# Redesigning a nanobody against a PUA domain-containing protein

Our target was a bacterial PUA domain-containing protein: MKGGKSLLPSGIKDVDGSFDAGEVVHCVDGRGMEFARGMVNYSSAEIKRIKGLKSSELEGVLGYKVYDEVIHRDNLVVL

The starting nanobody, numbered sequentially along its chain, was: QVQLVESGGGSVQPGESLRLSCQASGRSFSRLTMAWYRQAPGKQRELVARINPFGQTKYGDSAWGRFTISRDNTRNTVYLQMTSLNVEDTAVYYCNGNRASIGNPSDGGDYWGRGTQVTVSS

Predicted complex (target, then binder):
Amino acid sequence: MKGGKSLLPSGIKDVDGSFDAGEVVHCVDGRGMEFARGMVNYSSAEIKRIKGLKSSELEGVLGYKVYDEVIHRDNLVVL
Amino acid sequence: QVQLVESGGGSVQPGESLRLSCQASGRSFSRLTMAWYRQAPGKQRELVARINPFGQTKYGDSAWGRFTISRDNTRNTVYLQMTSLNVEDTAVYYCNGNRASIGNPSDGGDYWGRGTQVTVSS
């Protein structure tokens, strides 16, 4: 089973680099170790604005919400 | 630590081509998203092109269709092939590297070269 869990905005402390929705990025844990790679549903700019928020807060910040998850579990490969 | 050094800039006439190179020193080049940005006098820095470790690319509006970004991980080098240059392409071009990551990155390191001048004039 790949990963088993989607990555939600509330599970994100920070974002590095610039990328668009649909790009694959590195997922890093609290020690800075890459533990997964996955395709993001939001751009780096959007994620910077929604990191740490509950799903219910996304529309208020972005003006829209299409996805609850930053990376859906089906698009996440655990290393 | 990564250091980035650009080369290949210079003066050309409209319609000509240039190829910019950016040599990375240090480890982990293959894990970085590499990009070219440019800044003309009095203007904000803008993305020209980027290429991530997974081969996905993005081009800025000013570059689309004329410029090609590529990378050679064995030589730790990213390239920008520029064709059909015009006067509006005159700028300092900067190489950038960053590890595109989310979660709890401990050192996201945003690495910049010092830039290389490209001048297009008749």

Every structure and binding effect here was computed, and none was measured in a laboratory.

## Round 1

We began with the nanobody changes P53H and S101Y. P53, in CDR2, only grazed target H26, while S101, in CDR3, rested against H26 and shared a backbone hydrogen bond with target D16.

The pair seemed to leave predicted affinity far lower, and we kept the starting design as the parent sequence. No reliable complex emerged; perhaps a new ring crowded the interface.

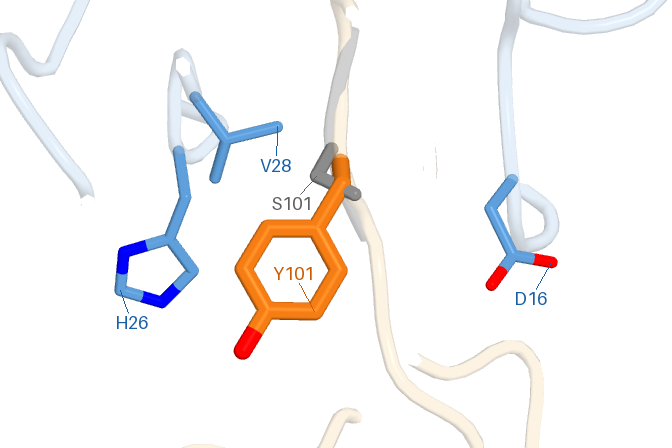
S101Y near target D16, H26 and V28, with the old side chain gray, the new one orange and target residues blue. These views use one predicted model apiece and draw its polar contacts as dashes; a bond that most other predictions lack is treated as absent in the text.

## Round 2

Next came R31H in CDR1 and R50K in CDR2. R31 formed a salt bridge with target E34, as R50 did with target D20 and E23.

Predicted affinity was flagged as lower, and the variant could not be placed with confidence. Histidine is mostly neutral and lysine offers fewer hydrogen bonds than arginine, so either change may have weakened those bridges.

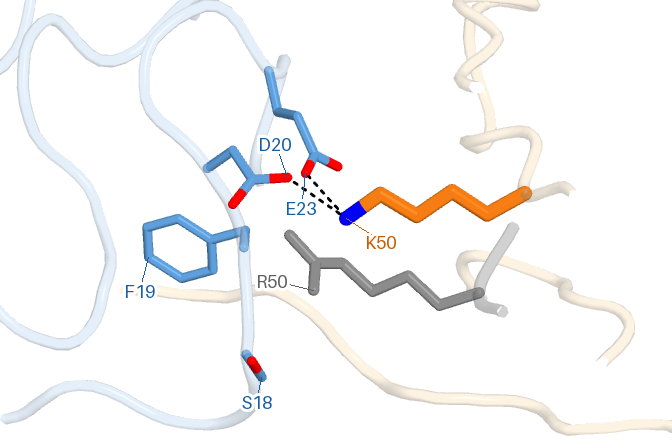
R50K beside target S18, F19, D20 and E23.

## Round 3

N52I altered a CDR2 residue that hydrogen-bonded to target E23. Its partner, N104F in CDR3, altered one that lay against target K13 and G30.

Per the model, the pair probably impaired recognition severely. Its geometry remained uncertain, but a lost hydrogen bond or an oversized ring could have been responsible.

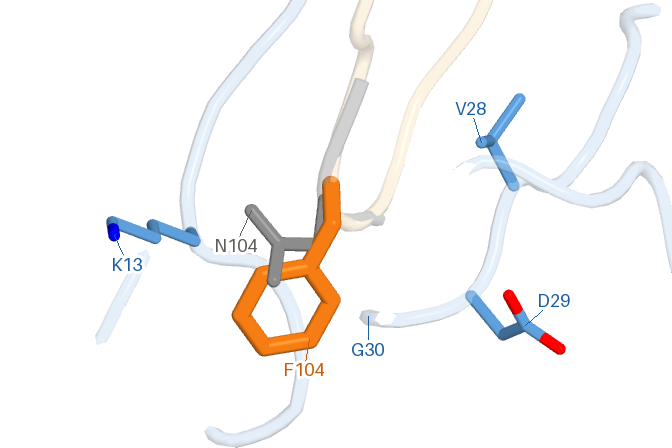
N104F among target K13, V28, D29 and G30.

## Round 4

R31K and R50A revisited the arginines facing the target's acidic E34, D20 and E23.

Here predicted binding fell sharply, with no dependable structure. Lysine kept the charge at 31, so the charge lost at 50 was the likelier suspect, though neither change was tested alone.

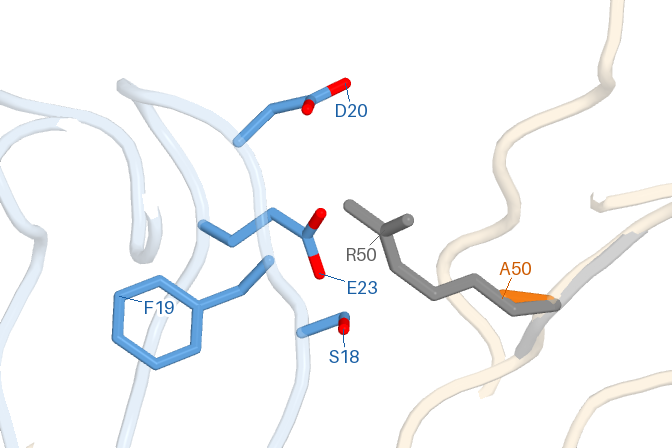
R50A laid onto the parent's pose, near target S18, F19, D20 and E23.

## Round 5

Within CDR3, R99G replaced a residue touching target H26, and P105V one touching target D14 and D16.

Modelled affinity appeared to end up much lower, and the new contacts were unresolved. Adding glycine and removing proline can both loosen a backbone, so the loop may have lost its shape.

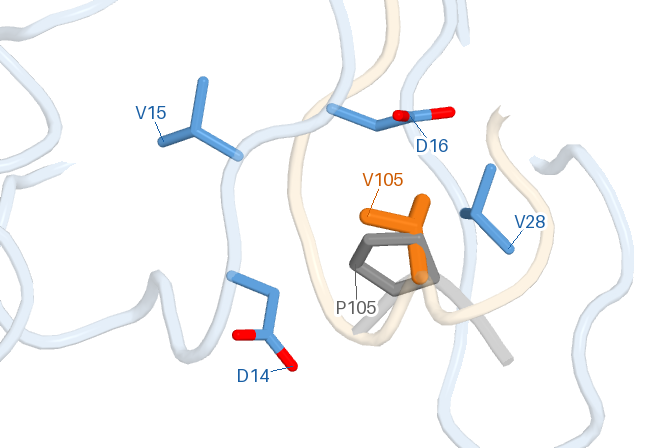
P105V alongside target D14, V15 and D16.

## Round 6

F54R and I102R followed. In CDR2, F54 lay across target V24, H26 and R37; in CDR3, I102 nestled among target L7, V15, F19, V25 and I71.

The prediction flagged a steep drop in affinity and offered no trustworthy complex. Burying charge is expensive, and the hydrophobic pocket around binder position 102 probably suited arginine poorly.

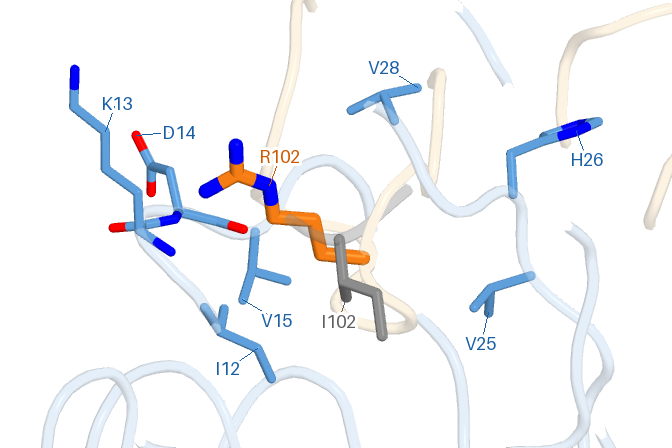
I102R laid onto the parent's pose, near target I12, V15, V25 and H26.

## Round 7

N52G removed the side chain bonded to target E23, while S101D replaced the serine contacting target D16 and H26.

According to the model, recognition probably suffered greatly. With no credible structure, we could only suspect the missing bond, or repulsion between the new aspartate and target D16.

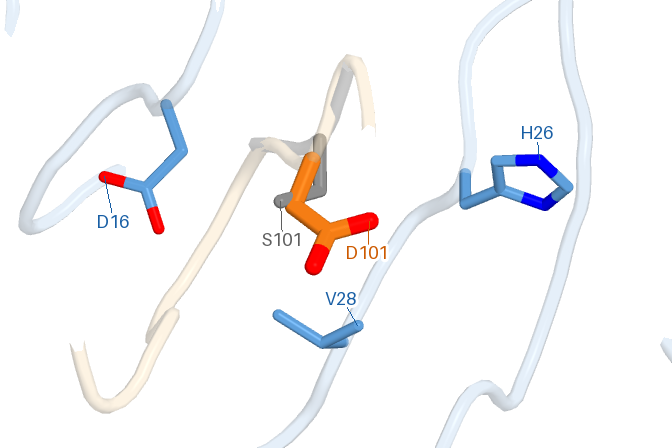
S101D beside target D16, H26 and V28.

## Round 8

Then came K58Q and I102L. K58, in CDR2, formed a salt bridge with target D20, and I102 occupied the hydrophobic pocket.

Here the changes lowered computed binding substantially and left the docking uncertain. Glutamine lacks lysine's charge, and leucine branches farther from the backbone than isoleucine; either difference might have mattered.

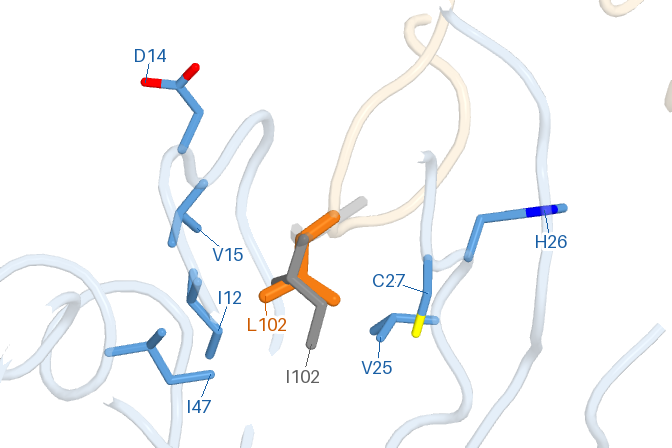
I102L among target V15, V25, C27 and I47.

## Round 9

R99Y changed the arginine resting on target H26. Alongside it, I102V shortened the pocket residue, whose backbone hydrogen-bonded to target H26 and V28.

The pair seemed to leave predicted affinity higher, and this became the parent sequence. Y99 still met H26. V102 kept its backbone bonds, losing target I71 but gaining C27. Valine preserves isoleucine's branching near the backbone, which favors strand-like pairing, and tyrosine can stack against histidine, but we could not divide the credit.

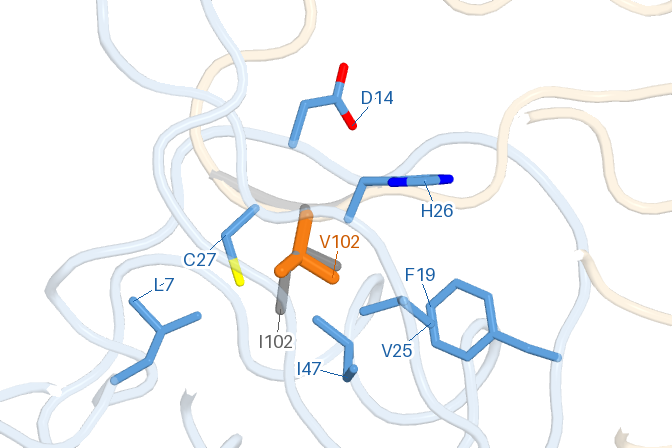
I102V among target L7, F19, V25 and C27.

## Round 10

A100V and N104L came next, both in CDR3. A100 touched target F19 and paired with the backbone of H26; N104 now lay against target K13, D29 and G30.

Computed affinity was flagged as far lower, without a convincing complex. Branched hydrophobic side chains may have disturbed the loop's close backbone pairing.

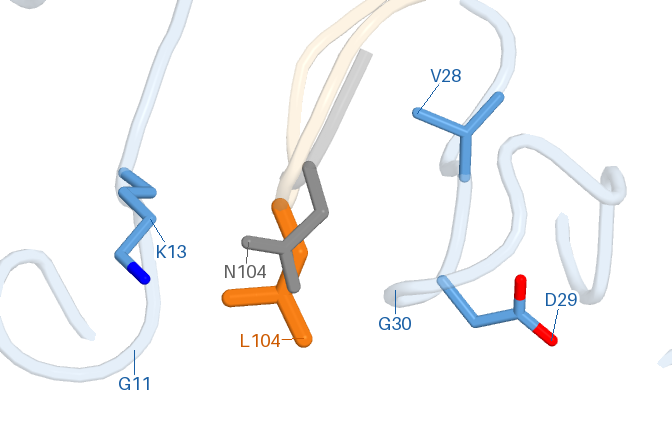
N104L near target K13, V28, D29 and G30.

## Round 11

A100F, on its own, put a ring where a methyl group had met target F19.

Per the model, it probably damaged recognition badly. No reliable contacts could be read, but this single change suggested that position 100 had little spare room.

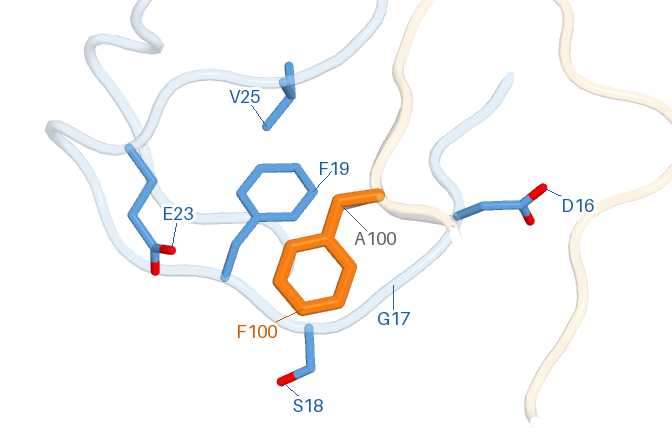
A100F near target G17, F19, E23 and V25.

## Round 12

F54M and N104M replaced the ring lying over target V24, H26 and R37 and the amide beside target K13, D29 and G30.

Here expected binding dropped steeply, and no arrangement was convincing. Flexible methionine may have been a poor substitute for the flat ring, or too bulky at 104.

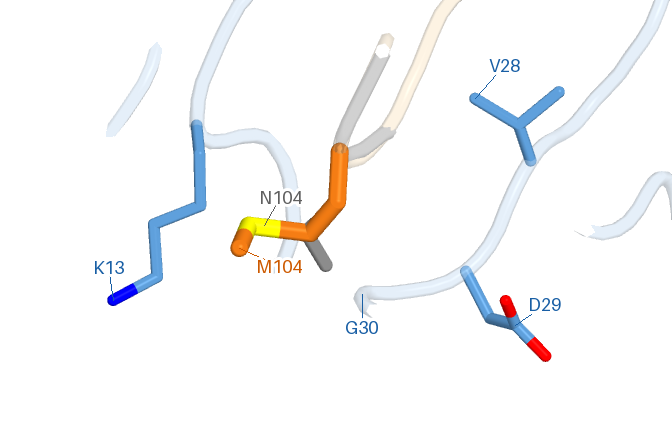
N104M beside target K13, V28, D29 and G30.

## Round 13

N104G alone removed the side chain that touched target K13, D29 and G30.

This appeared to leave modelled affinity higher, so it joined the parent sequence. G104 retained the backbone hydrogen bond to target V28. Binder S106 gained a hydrogen bond to target D16, binder P105 shifted from target D14 and V15 to G30, and binder N52 lost its bond to target E23. Glycine's small size and backbone freedom plausibly let the loop turn more comfortably.

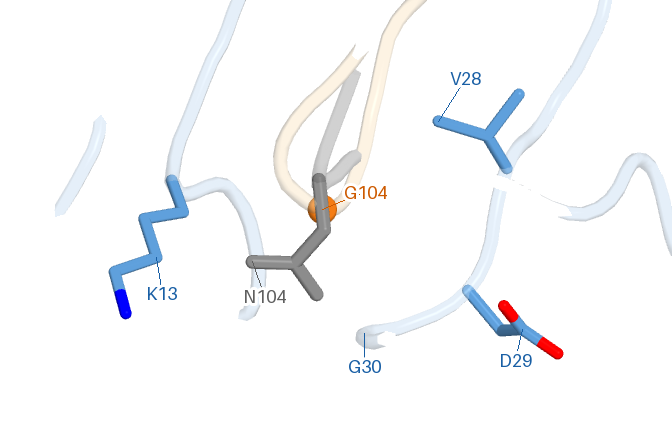
N104G with target K13, V28, D29 and G30.

## Round 14

Farther along CDR3, G108Y replaced a glycine that merely brushed target D16.

Predicted affinity registered as about level, and the change was not kept. Y108 leaned on D16 and hydrogen-bonded to the backbone of target G32, but the added contacts brought no evident benefit.

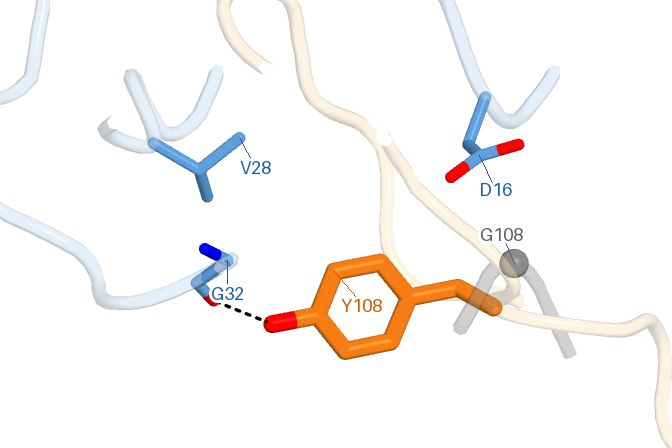
G108Y near target D16, V28 and G32.

## Round 15

G108Y returned with its neighbor D107P. D107 had no lasting target contact, and G108 only skimmed target D16.

By the model's account, the pair probably enhanced recognition, and both entered the parent sequence. P107 scarcely reached target G32 and Y108 made no consistent contact, but binder A100 and S101 gained packing against target V25 and V28, respectively. Since G108Y alone had been neutral, D107P seemed important, perhaps by stiffening the loop or removing a charge near an acidic surface. It may still have needed the tyrosine.

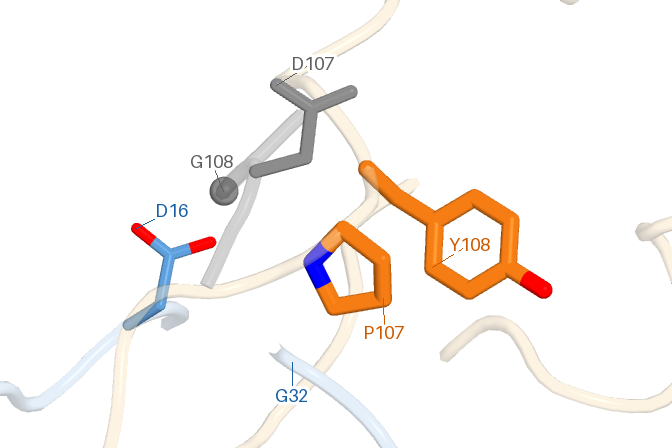
D107P and G108Y with target D16 and G32.

## Round 16

Y99F removed the hydroxyl from the ring on target H26, and P105F replaced the proline against target G30.

Here predicted binding declined, so the parent sequence stood. F99 touched target H26 and V28, and F105 reached target K13 and D14, while binder A100 lost target V25. Giving up proline's rigidity or the hydroxyl may have outweighed the new packing.

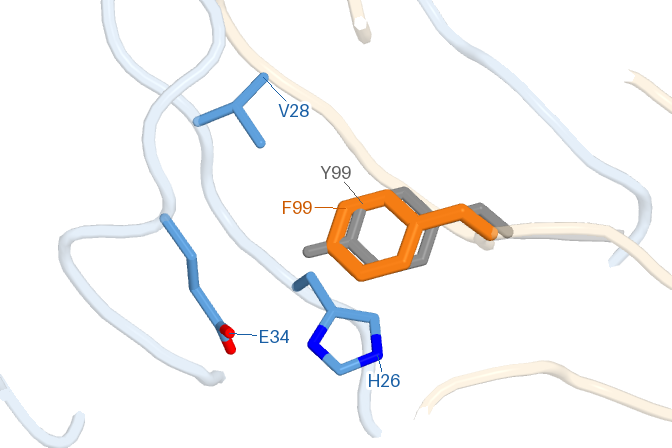
Y99F beside target H26, V28 and E34.

## Round 17

In CDR2, R50I replaced the arginine bridging target D20 and E23, and F54W enlarged the ring on target V24, H26 and R37.

Together they seemed to leave predicted affinity far lower. W54 kept those contacts and added target V25, but I50 merely grazed target S18. The lost salt bridges offered the simplest explanation, though tryptophan could have contributed.

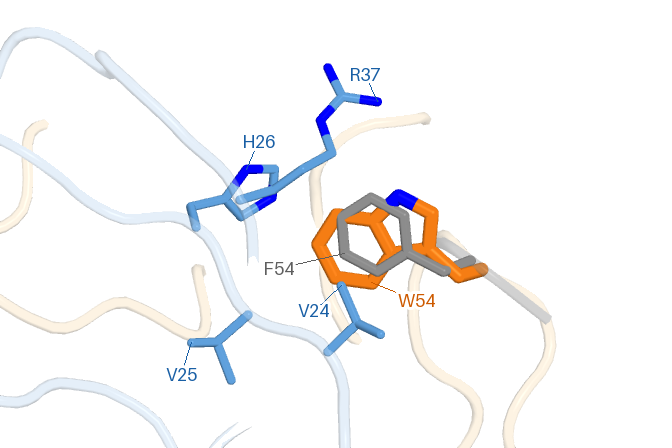
F54W against target V24, V25, H26 and R37.

## What this target wanted

The best design came from round 15 and carried R99Y, I102V, N104G, D107P and G108Y. It was predicted to bind far better than the starting nanobody.

Its sequence was: QVQLVESGGGSVQPGESLRLSCQASGRSFSRLTMAWYRQAPGKQRELVARINPFGQTKYGDSAWGRFTISRDNTRNTVYLQMTSLNVEDTAVYYCNGNYASVGGPSPYGDYWGRGTQVTVSS

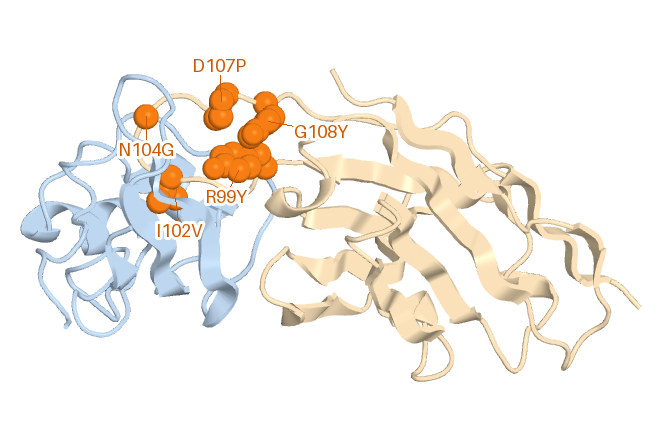
The whole final complex, with the target pale blue, the binder pale orange and side chains differing from the start as orange spheres.

The predictions favored a CDR3 whose residues 100 to 104 paired, backbone to backbone, with target K13, D14, D16, H26 and V28. That stretch did best with alanine at 100, serine at 101, valine in the hydrophobic pocket at 102, and glycines at 103 and 104, although 103 was never varied. Around it, the best design had tyrosine at 99 against target H26, prolines at 105 and 107, and tyrosine at 108.

In CDR2, the predictions favored keeping R50 and K58 opposite the target's acidic D20 and E23 patch, and F54 over target V24, H26 and R37, though that evidence came entirely from paired changes.

They disfavored bulk at 100, along with variants carrying large hydrophobic residues at 104, arginine or leucine at 102, or any tested replacement of R50. Above all, they seemed to reward a compact, well-shaped loop more than extra side-chain contacts.